Side-chain preferences of a nanobody designed against SdhE

The target is the FAD assembly factor SdhE from Alphaproteobacteria: MDDGLSERRKRLVYRSAYTGTKETDLLLGYFAAHHIETLSEEQLNEYENLLKIEDPRLYKWVTGMEEAPKEYQGEVLDLIKNFKLSDCLID

The starting binder is a nanobody (VHH) of 117 residues: EVQLVESGGGLVQPGRSLTLSCAASGFTGDLFLMGWYRQAPGKQRELVAAIEFARTDYADSVKGRFTISRDNAKNSIYLQMNSLRPEDTALYYCAAAPYARPGKLYWGQGTQVTVSS

Folding the sequences together gives this model.
């Protein structure tokens, strides 16, 4: 079964792994691989907007070094901030 | 050869402090994760504290008592353990994940911490 969300989700997984720095590539690549299929349409919109942000700035938001502007705050940013590869990589 | 070498474990009385150290060597490139896990007899291995990217995470049971720190120049991490309790008794493992091979954790042999009167 092919729909527009499936193609959009595939593109976003690709973009997540090629964000521009090794830190955000790895974090967002793994995040997208685990979450992209369960995000709602509104959450996909939020995620796509986050991927437009320059990596140094996005990195500061997702690591908590800087608070994101209110227009970028939302459920997906919270999911990324709580996504920990240490929980996924045991064994 | 990749190695993670823990040190600093021992027997201590409740309420006292210990500092664990872990040195990483032989990894190709940088590590995006270094951390401490522990396993008590009859229990599953659990996260104690980790530095992942620029983020620090702690198990709820150790927050406010334990502090993880990292020395990037020495490729080492430390765990300052204050106000130790008998339930902190466990084999403590250093763990690391490199950017080059990000799909799994590498483990040290572990260092024993025993908190008893």
């Amino acid at each position: 079964m092919d729909d527009g969300l499936s193609e959009r989700r595939k593109r976003l997984v690709y973009r997540s792994a090629y964000t521009g720095t090794k830190e955000t590539d790895l974090l967002l690549g793994y995040f997208a691989a685990h979450h992209i299929e369960t995000l709602s349409e509104e959450q996909l919109n939020e995620y796509e907007n986050l991927l437009k942000i320059e990596d140094p700035r996005l990195y500061k938001w997702v690591t908590g070094m800087e608070e994101a502007p209110k227009e970028y705050q939302g459920e997906v940013l919270d999911l990324i901030k709580n996504f920990k590869l240490s929980d996924c990589l045991i064994d | 050869e990749v190695q993670l070498v823990e040190s600093g474990g021992g027997l201590v009385q409740p309420g006292r402090s210990l500092t664990l150290s872990c040195a990483a060597s032989g990894f190709t490139g940088d590590l995006f994760l270094m951390g401490w896990y522990r396993q008590a007899p009859g229990k599953q291995r659990e996260l104690v504290a980790a530095i992942e990217f620029a983020r620090t995470d702690y198990a709820d049971s150790v927050k406010g008592r334990f502090t993880i720190s990292r020395d990037n120049a020495k490729n080492s991490i430390y765990l300052q353990m204050n106000s130790l309790r008998p339930e902190d008794t466990a084999l403590y493992y250093c763990a690391a994940a490199p950017y080059a091979r990000p799909g799994k954790l590498y483990w040290g042999q572990g260092t024993q911490v025993t908190v008893s009167s």

Residues are numbered sequentially along each chain, without an antibody numbering scheme. None of these binders has been made or tested; all structures and binding effects are computed.

The site on SdhE is mostly helical. It includes a hydrophobic patch formed by L26, L27, Y59 and L85, bordered by the charged K22 and E23, and a stretch from I80 to I90 that offers both side chains and backbone groups. In the starting model the nanobody meets this surface with all three complementarity-determining regions (CDRs) and part of its framework. Each mutant of the binder is compared with the reference, meaning the best design so far, which is initially the starting sequence.

In mutant D57W, predicted target binding is greatly diminished. In the reference, D57 of CDR2 lies against target K84 and forms a salt bridge with it. Tryptophan removes the negative charge and adds a large ring system, and either change could be responsible. The mutant cannot be placed reliably on the target, so its own contacts are unknown.

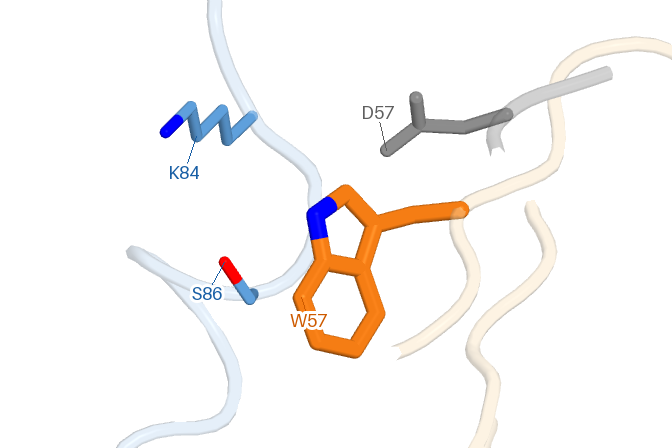
D57W beside target K84 and S86, with the old side chain in gray, the new one in orange and target residues in blue. The close-ups each come from a single predicted structure, whose polar contacts are dashed; only those that persist from model to model count as bonds in the text.

The effect of F53P on modelled binding is to reduce it sharply. The ring of binder F53 sits among target E23, L26, L27, Y59 and L85. Proline has far less surface with which to cover this patch, and it also restricts the backbone of CDR2. Both effects plausibly contribute, although no dependable pose emerges to distinguish them.

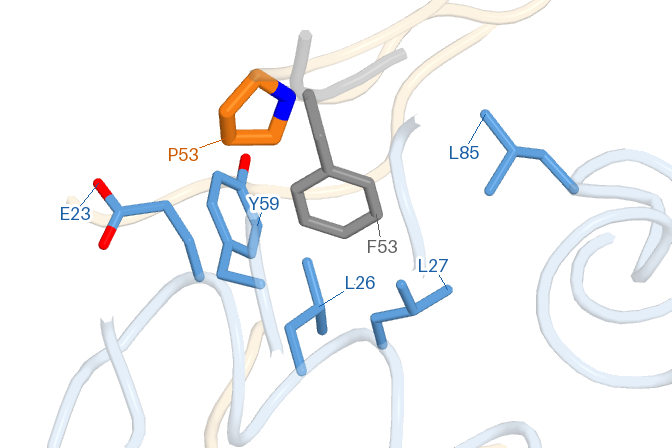
F53P with target E23, L26, L27, Y59 and L85.

Once Y99W is in the sequence, affinity is expected to be lower. Y99 of CDR3 rests on target K22, E23 and L26, whereas the mutant's binding geometry is uncertain. Since tryptophan is also aromatic, the result suggests that the size or shape of the ring matters here.

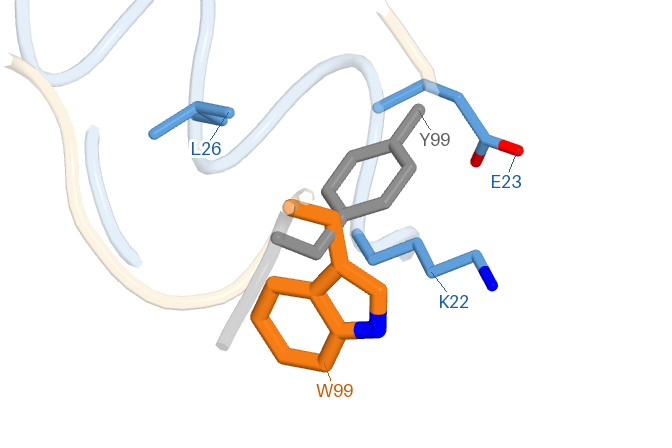
Y99W superimposed on the reference pose, with target K22, E23 and L26.

Evaluating A54E suggests much poorer predicted binding to the target. Binder A54 fits against target Y59 and T63, and its backbone makes a hydrogen bond to that tyrosine. The mutant yields no trustworthy complex, but a long, charged side chain is probably hard to accommodate where a methyl group meets the target.

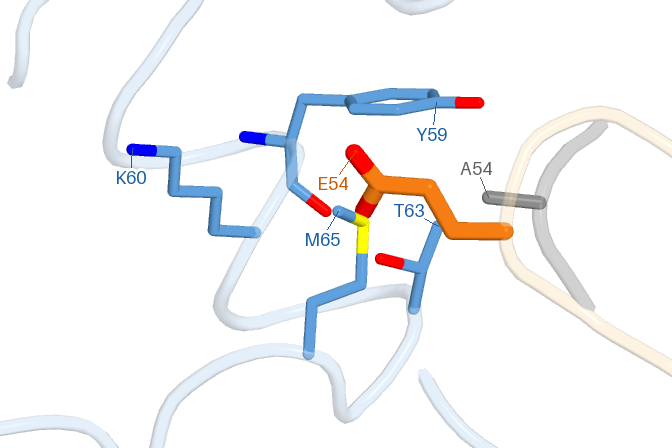
A54E superimposed on the reference pose, with target Y59, K60, T63 and M65.

Here the pair R55K and L105D lowers computed binding substantially. Binder R55 contacts target L27 and T63 and forms hydrogen bonds to the backbone of I80, K81 and F83, while binder L105 covers target L89 and I90. Lysine lacks the broad array of hydrogen-bond donors that arginine provides, and aspartate is a poor partner for aliphatic side chains. With two replacements and no reliable pose, the loss cannot be assigned to either.

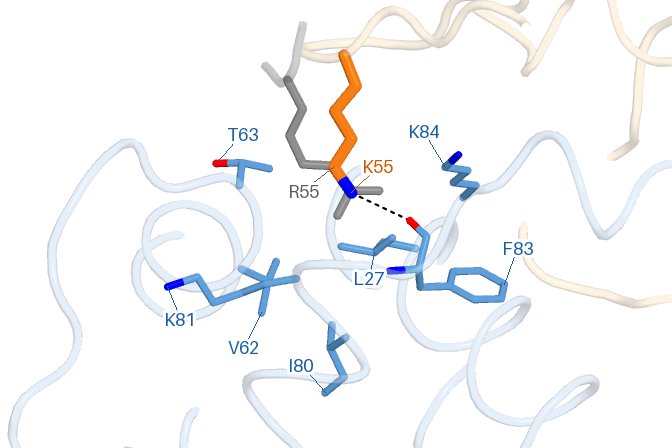
R55K with target L27, T63, I80, K81 and F83 and their neighbours.

Predicted binding with Y99K worsens. The replacement exchanges the ring lying on target K22, E23 and L26 for a flexible, positively charged chain, and the binder's position becomes uncertain. Lysine might pair with target E23, but it would also be near the like charge of K22, and it probably packs less well than a flat ring.

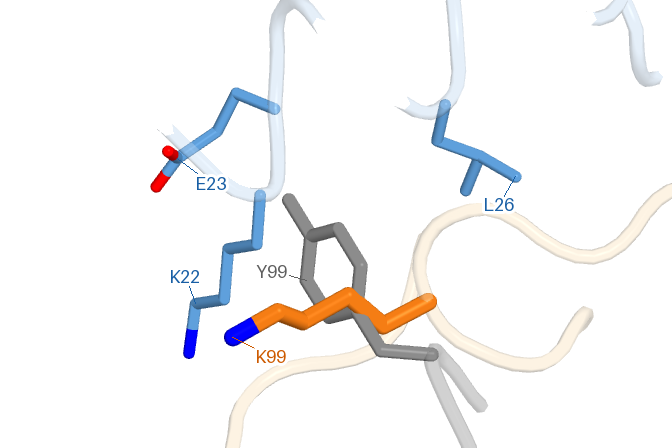
Y99K superimposed on the reference pose, with target K22, E23 and L26.

In mutant R55H, modelled target binding is severely diminished. Histidine is shorter than arginine and mostly uncharged at neutral pH, so it is unlikely to reproduce the hydrogen bonds to the target backbone at I80, K81 and F83. There is no credible pose to confirm this, but the single replacement shows that position 55 is sensitive in its own right.

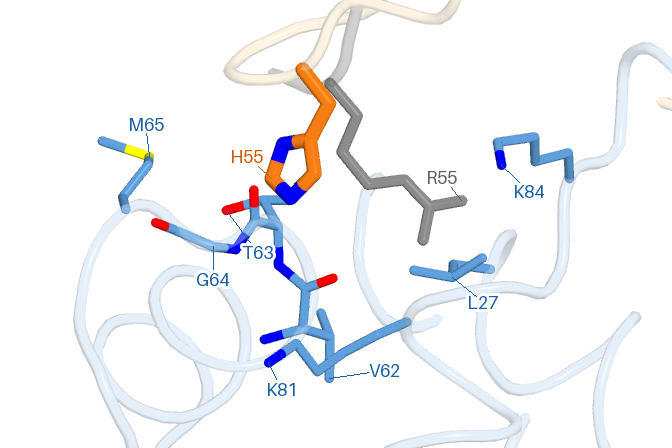
R55H superimposed on the reference pose, with target residues including L27, V62, T63, K81 and K84.

The joint effect of F32Y and Y99F on predicted binding is to improve it. Binder F99 keeps the contacts that tyrosine makes with target K22, E23 and L26, so these do not appear to need the hydroxyl. In CDR1, Y32 still meets target L26 and L85 but no longer reaches L89. Elsewhere, binder E52 gains packing and a further hydrogen bond with target S86. The benefit may come from a small adjustment across the interface, and neither replacement can be credited alone. Both are carried into the new reference.

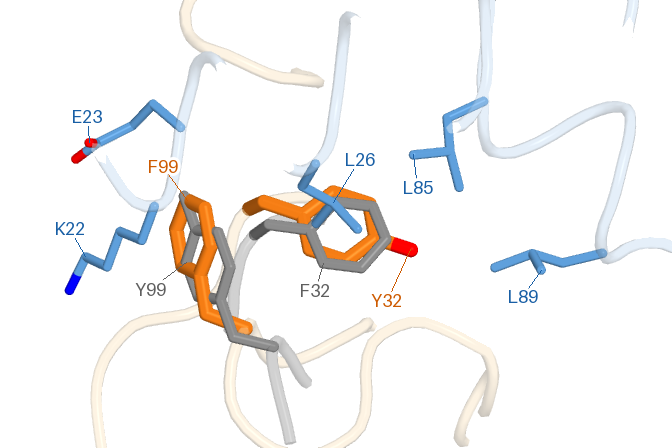
F32Y and Y99F with target K22, E23, L26, L85 and L89.

Once D57N is in the sequence, computed affinity is higher. Asparagine gives up the salt bridge to target K84 but still lies against that residue, and it forms hydrogen bonds to target S86 and D87. A neutral amide can both donate and accept hydrogen bonds, and it probably suits the neighbourhood of the acidic D87 better than a carboxylate does. In addition, binder Y32 reaches target L89, binder L33 meets target L85, and framework Y37 bonds to the backbone of target S86. This mutant becomes the reference.

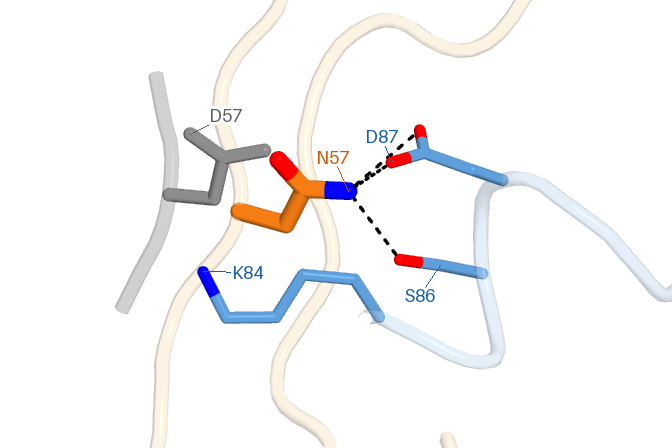
D57N with target K84, S86 and D87.

Modelling R55W suggests poorer binding to the target. Tryptophan preserves the packing that arginine now makes against target L27, T63 and K84, but the hydrogen bonds to the backbone of target I80 and F83 disappear. Filling this space therefore seems insufficient without polar groups that can reach the target's main chain.

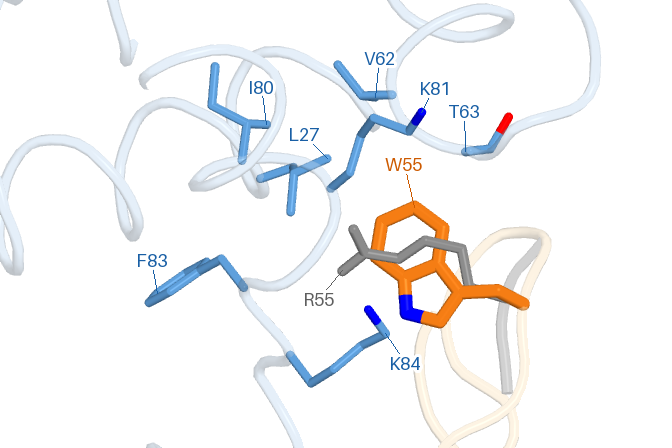
R55W with target residues including L27, T63, I80, F83 and K84.

Here P102Y lowers predicted binding. P102 of CDR3 sits on target L26, whereas the tyrosine only grazes target Y30, and binder A54 loses its contact with target T63. The larger side chain thus finds little new surface, and removing proline may also loosen the loop.

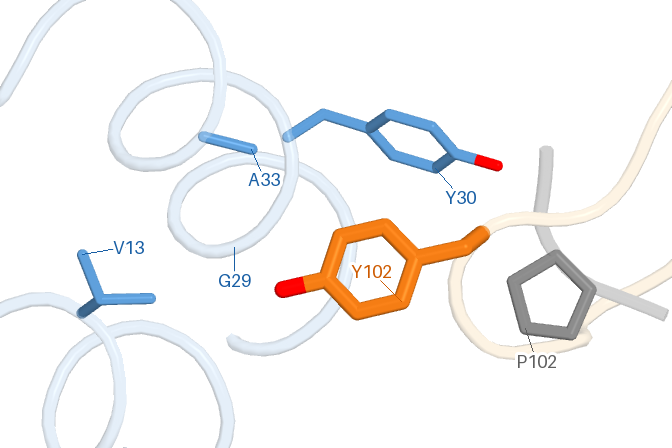
P102Y, with the reference binder superimposed on the mutant pose, near target V13, G29, Y30 and A33.

Computed binding with T56E and P102F together worsens. Binder position 56 makes only glancing contact with target K84, whether it is threonine or glutamate. F102 behaves like the tyrosine, leaving target L26 and just brushing Y30, while binder A54 moves from target T63 to M65. The resemblance suggests that an aromatic ring is poorly suited to position 102, although a contribution from T56E cannot be excluded.

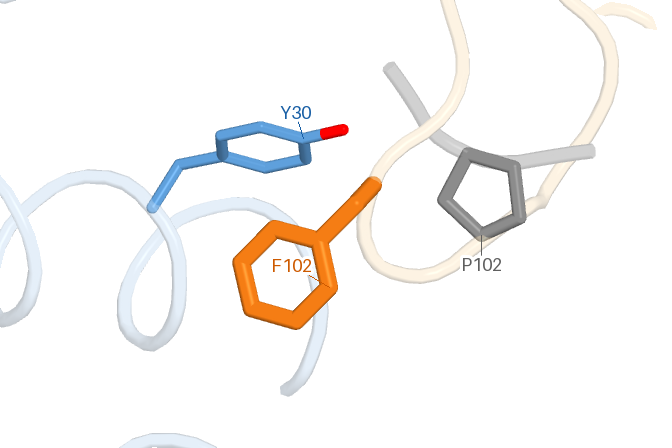
P102F, with the reference binder superimposed on the mutant pose, near target Y30.

In the mutant combining F53S and R55K, predicted target binding is greatly diminished. Serine retains only a marginal contact with target E23 in place of the ring's hold on the hydrophobic patch, and lysine finds no consistent partner. The whole binder shifts: its Y32 and A97 meet target Y30, its Y37 moves from target I90 to L89, and its Y32 and R45 release target L89 and I90, respectively. The two CDR2 residues appear to help fix the orientation, though their separate shares cannot be judged here.

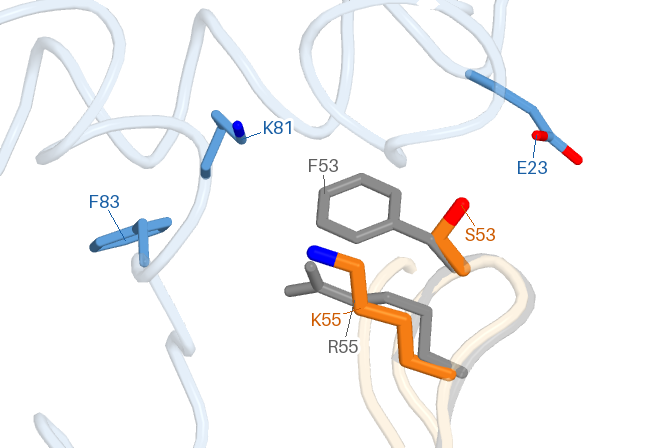
F53S and R55K, with the reference binder superimposed on the mutant pose, near target E23, K81 and F83.

The effect of P98D on modelled binding is to improve it. Neither proline nor aspartate at this CDR3 position touches the target consistently. The only contact changes are losses, as binder A54 and R55 leave target T63 and R55 gives up its hydrogen bond to the backbone of target I80. The contacts therefore do not explain the gain, and an effect on loop conformation is only a conjecture. P98D is retained in the reference.

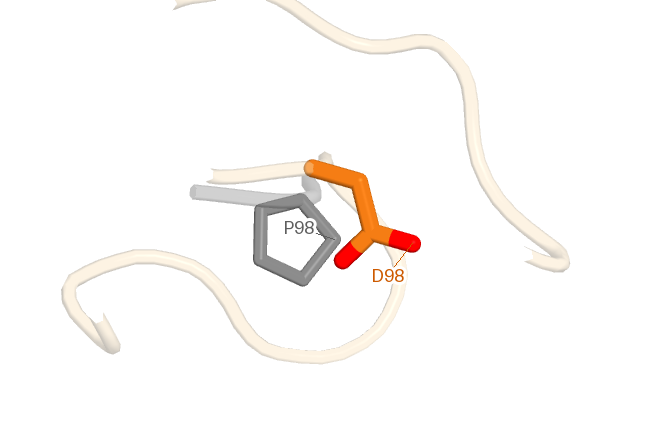
P98D, with no target residue close enough to be drawn.

Once D30L is in the sequence, affinity is expected to be much lower. D30 of CDR1 forms a salt bridge with target K22, which leucine cannot do; it merely skims target E23. New contacts of binder L47, F53 and R55 with target S86, L26 and T63, respectively, do not compensate. This charged border of the site seems to require a complementary charge.

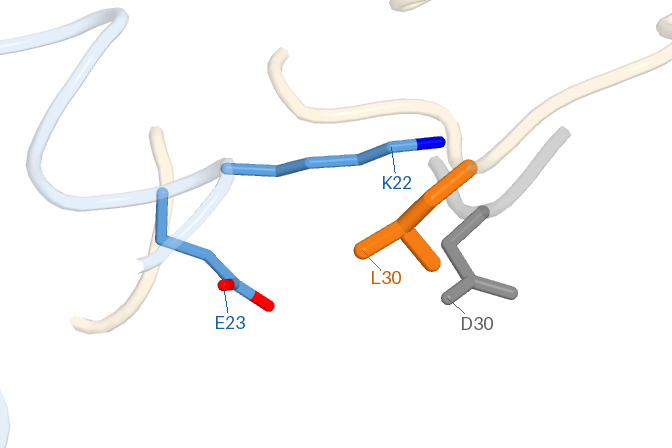
D30L with target K22 and E23.

Predicted binding with N57D worsens markedly. Returning to the starting residue restores the salt bridge with target K84 but removes the hydrogen bonds to target S86 and D87. Binder L33 also leaves target L85, and binder Y37 loses its hold on target S86 and I90, although binder R55 and P102 recover some earlier contacts. The preference for the amide thus persists in the presence of D98, which supports the inference that its hydrogen bonds are worth more here than the charge pair.

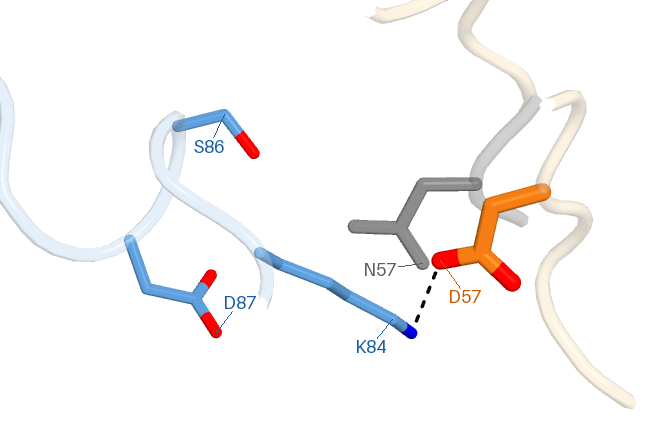
N57D with target K84, S86 and D87.

The best design overall carries F32Y, D57N, P98D and Y99F: EVQLVESGGGLVQPGRSLTLSCAASGFTGDLYLMGWYRQAPGKQRELVAAIEFARTNYADSVKGRFTISRDNAKNSIYLQMNSLRPEDTALYYCAAADFARPGKLYWGQGTQVTVSS

Its predicted binding is far better than that of the starting nanobody, although the interface is modelled with only moderate confidence.

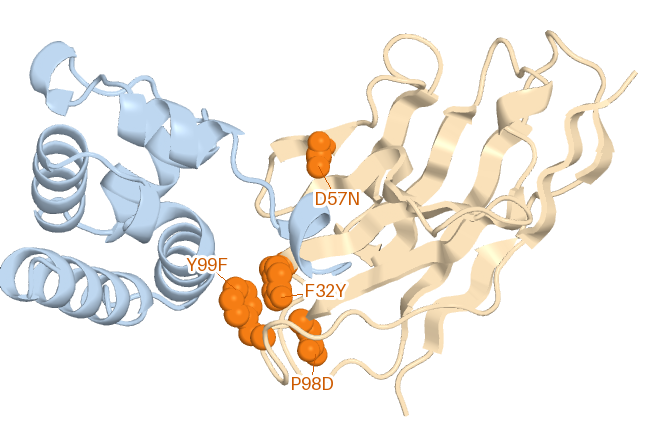
The whole final complex, with SdhE in pale blue, the nanobody in pale orange and the side chains that differ from the start as orange spheres.

The predictions favor a binder that covers the hydrophobic patch of SdhE while making hydrogen bonds to the adjacent backbone. CDR2 carries much of this interface, with an aromatic ring at 53 against target L27, Y59 and L85, an arginine at 55 reaching the target backbone around K81 and F83, and a neutral amide at 57 beside target S86 and D87. In the other loops, the models favor an acidic residue at 30 opposite target K22 and a single six-membered ring at 99. Tyrosine at 32 and phenylalanine at 99 are supported only as a pair, and aspartate at 98 helps for reasons that remain unclear. Binder E52 bonds to target L85 and S86, and binder Y37, R45, L105 and W107 gather around target I90, but none of these binder positions is varied alone.

The predictions disfavor removing the ring at 53, the arginine at 55 or the charge at 30, and placing glutamate at 54 or lysine at 99. They also disfavor added bulk in the form of tryptophan at 55, 57 or 99, or an aromatic ring in place of proline at 102. Salt bridges are best judged by their surroundings, since the models favor keeping the one to target K22 but exchanging the one to target K84 for neutral hydrogen bonds.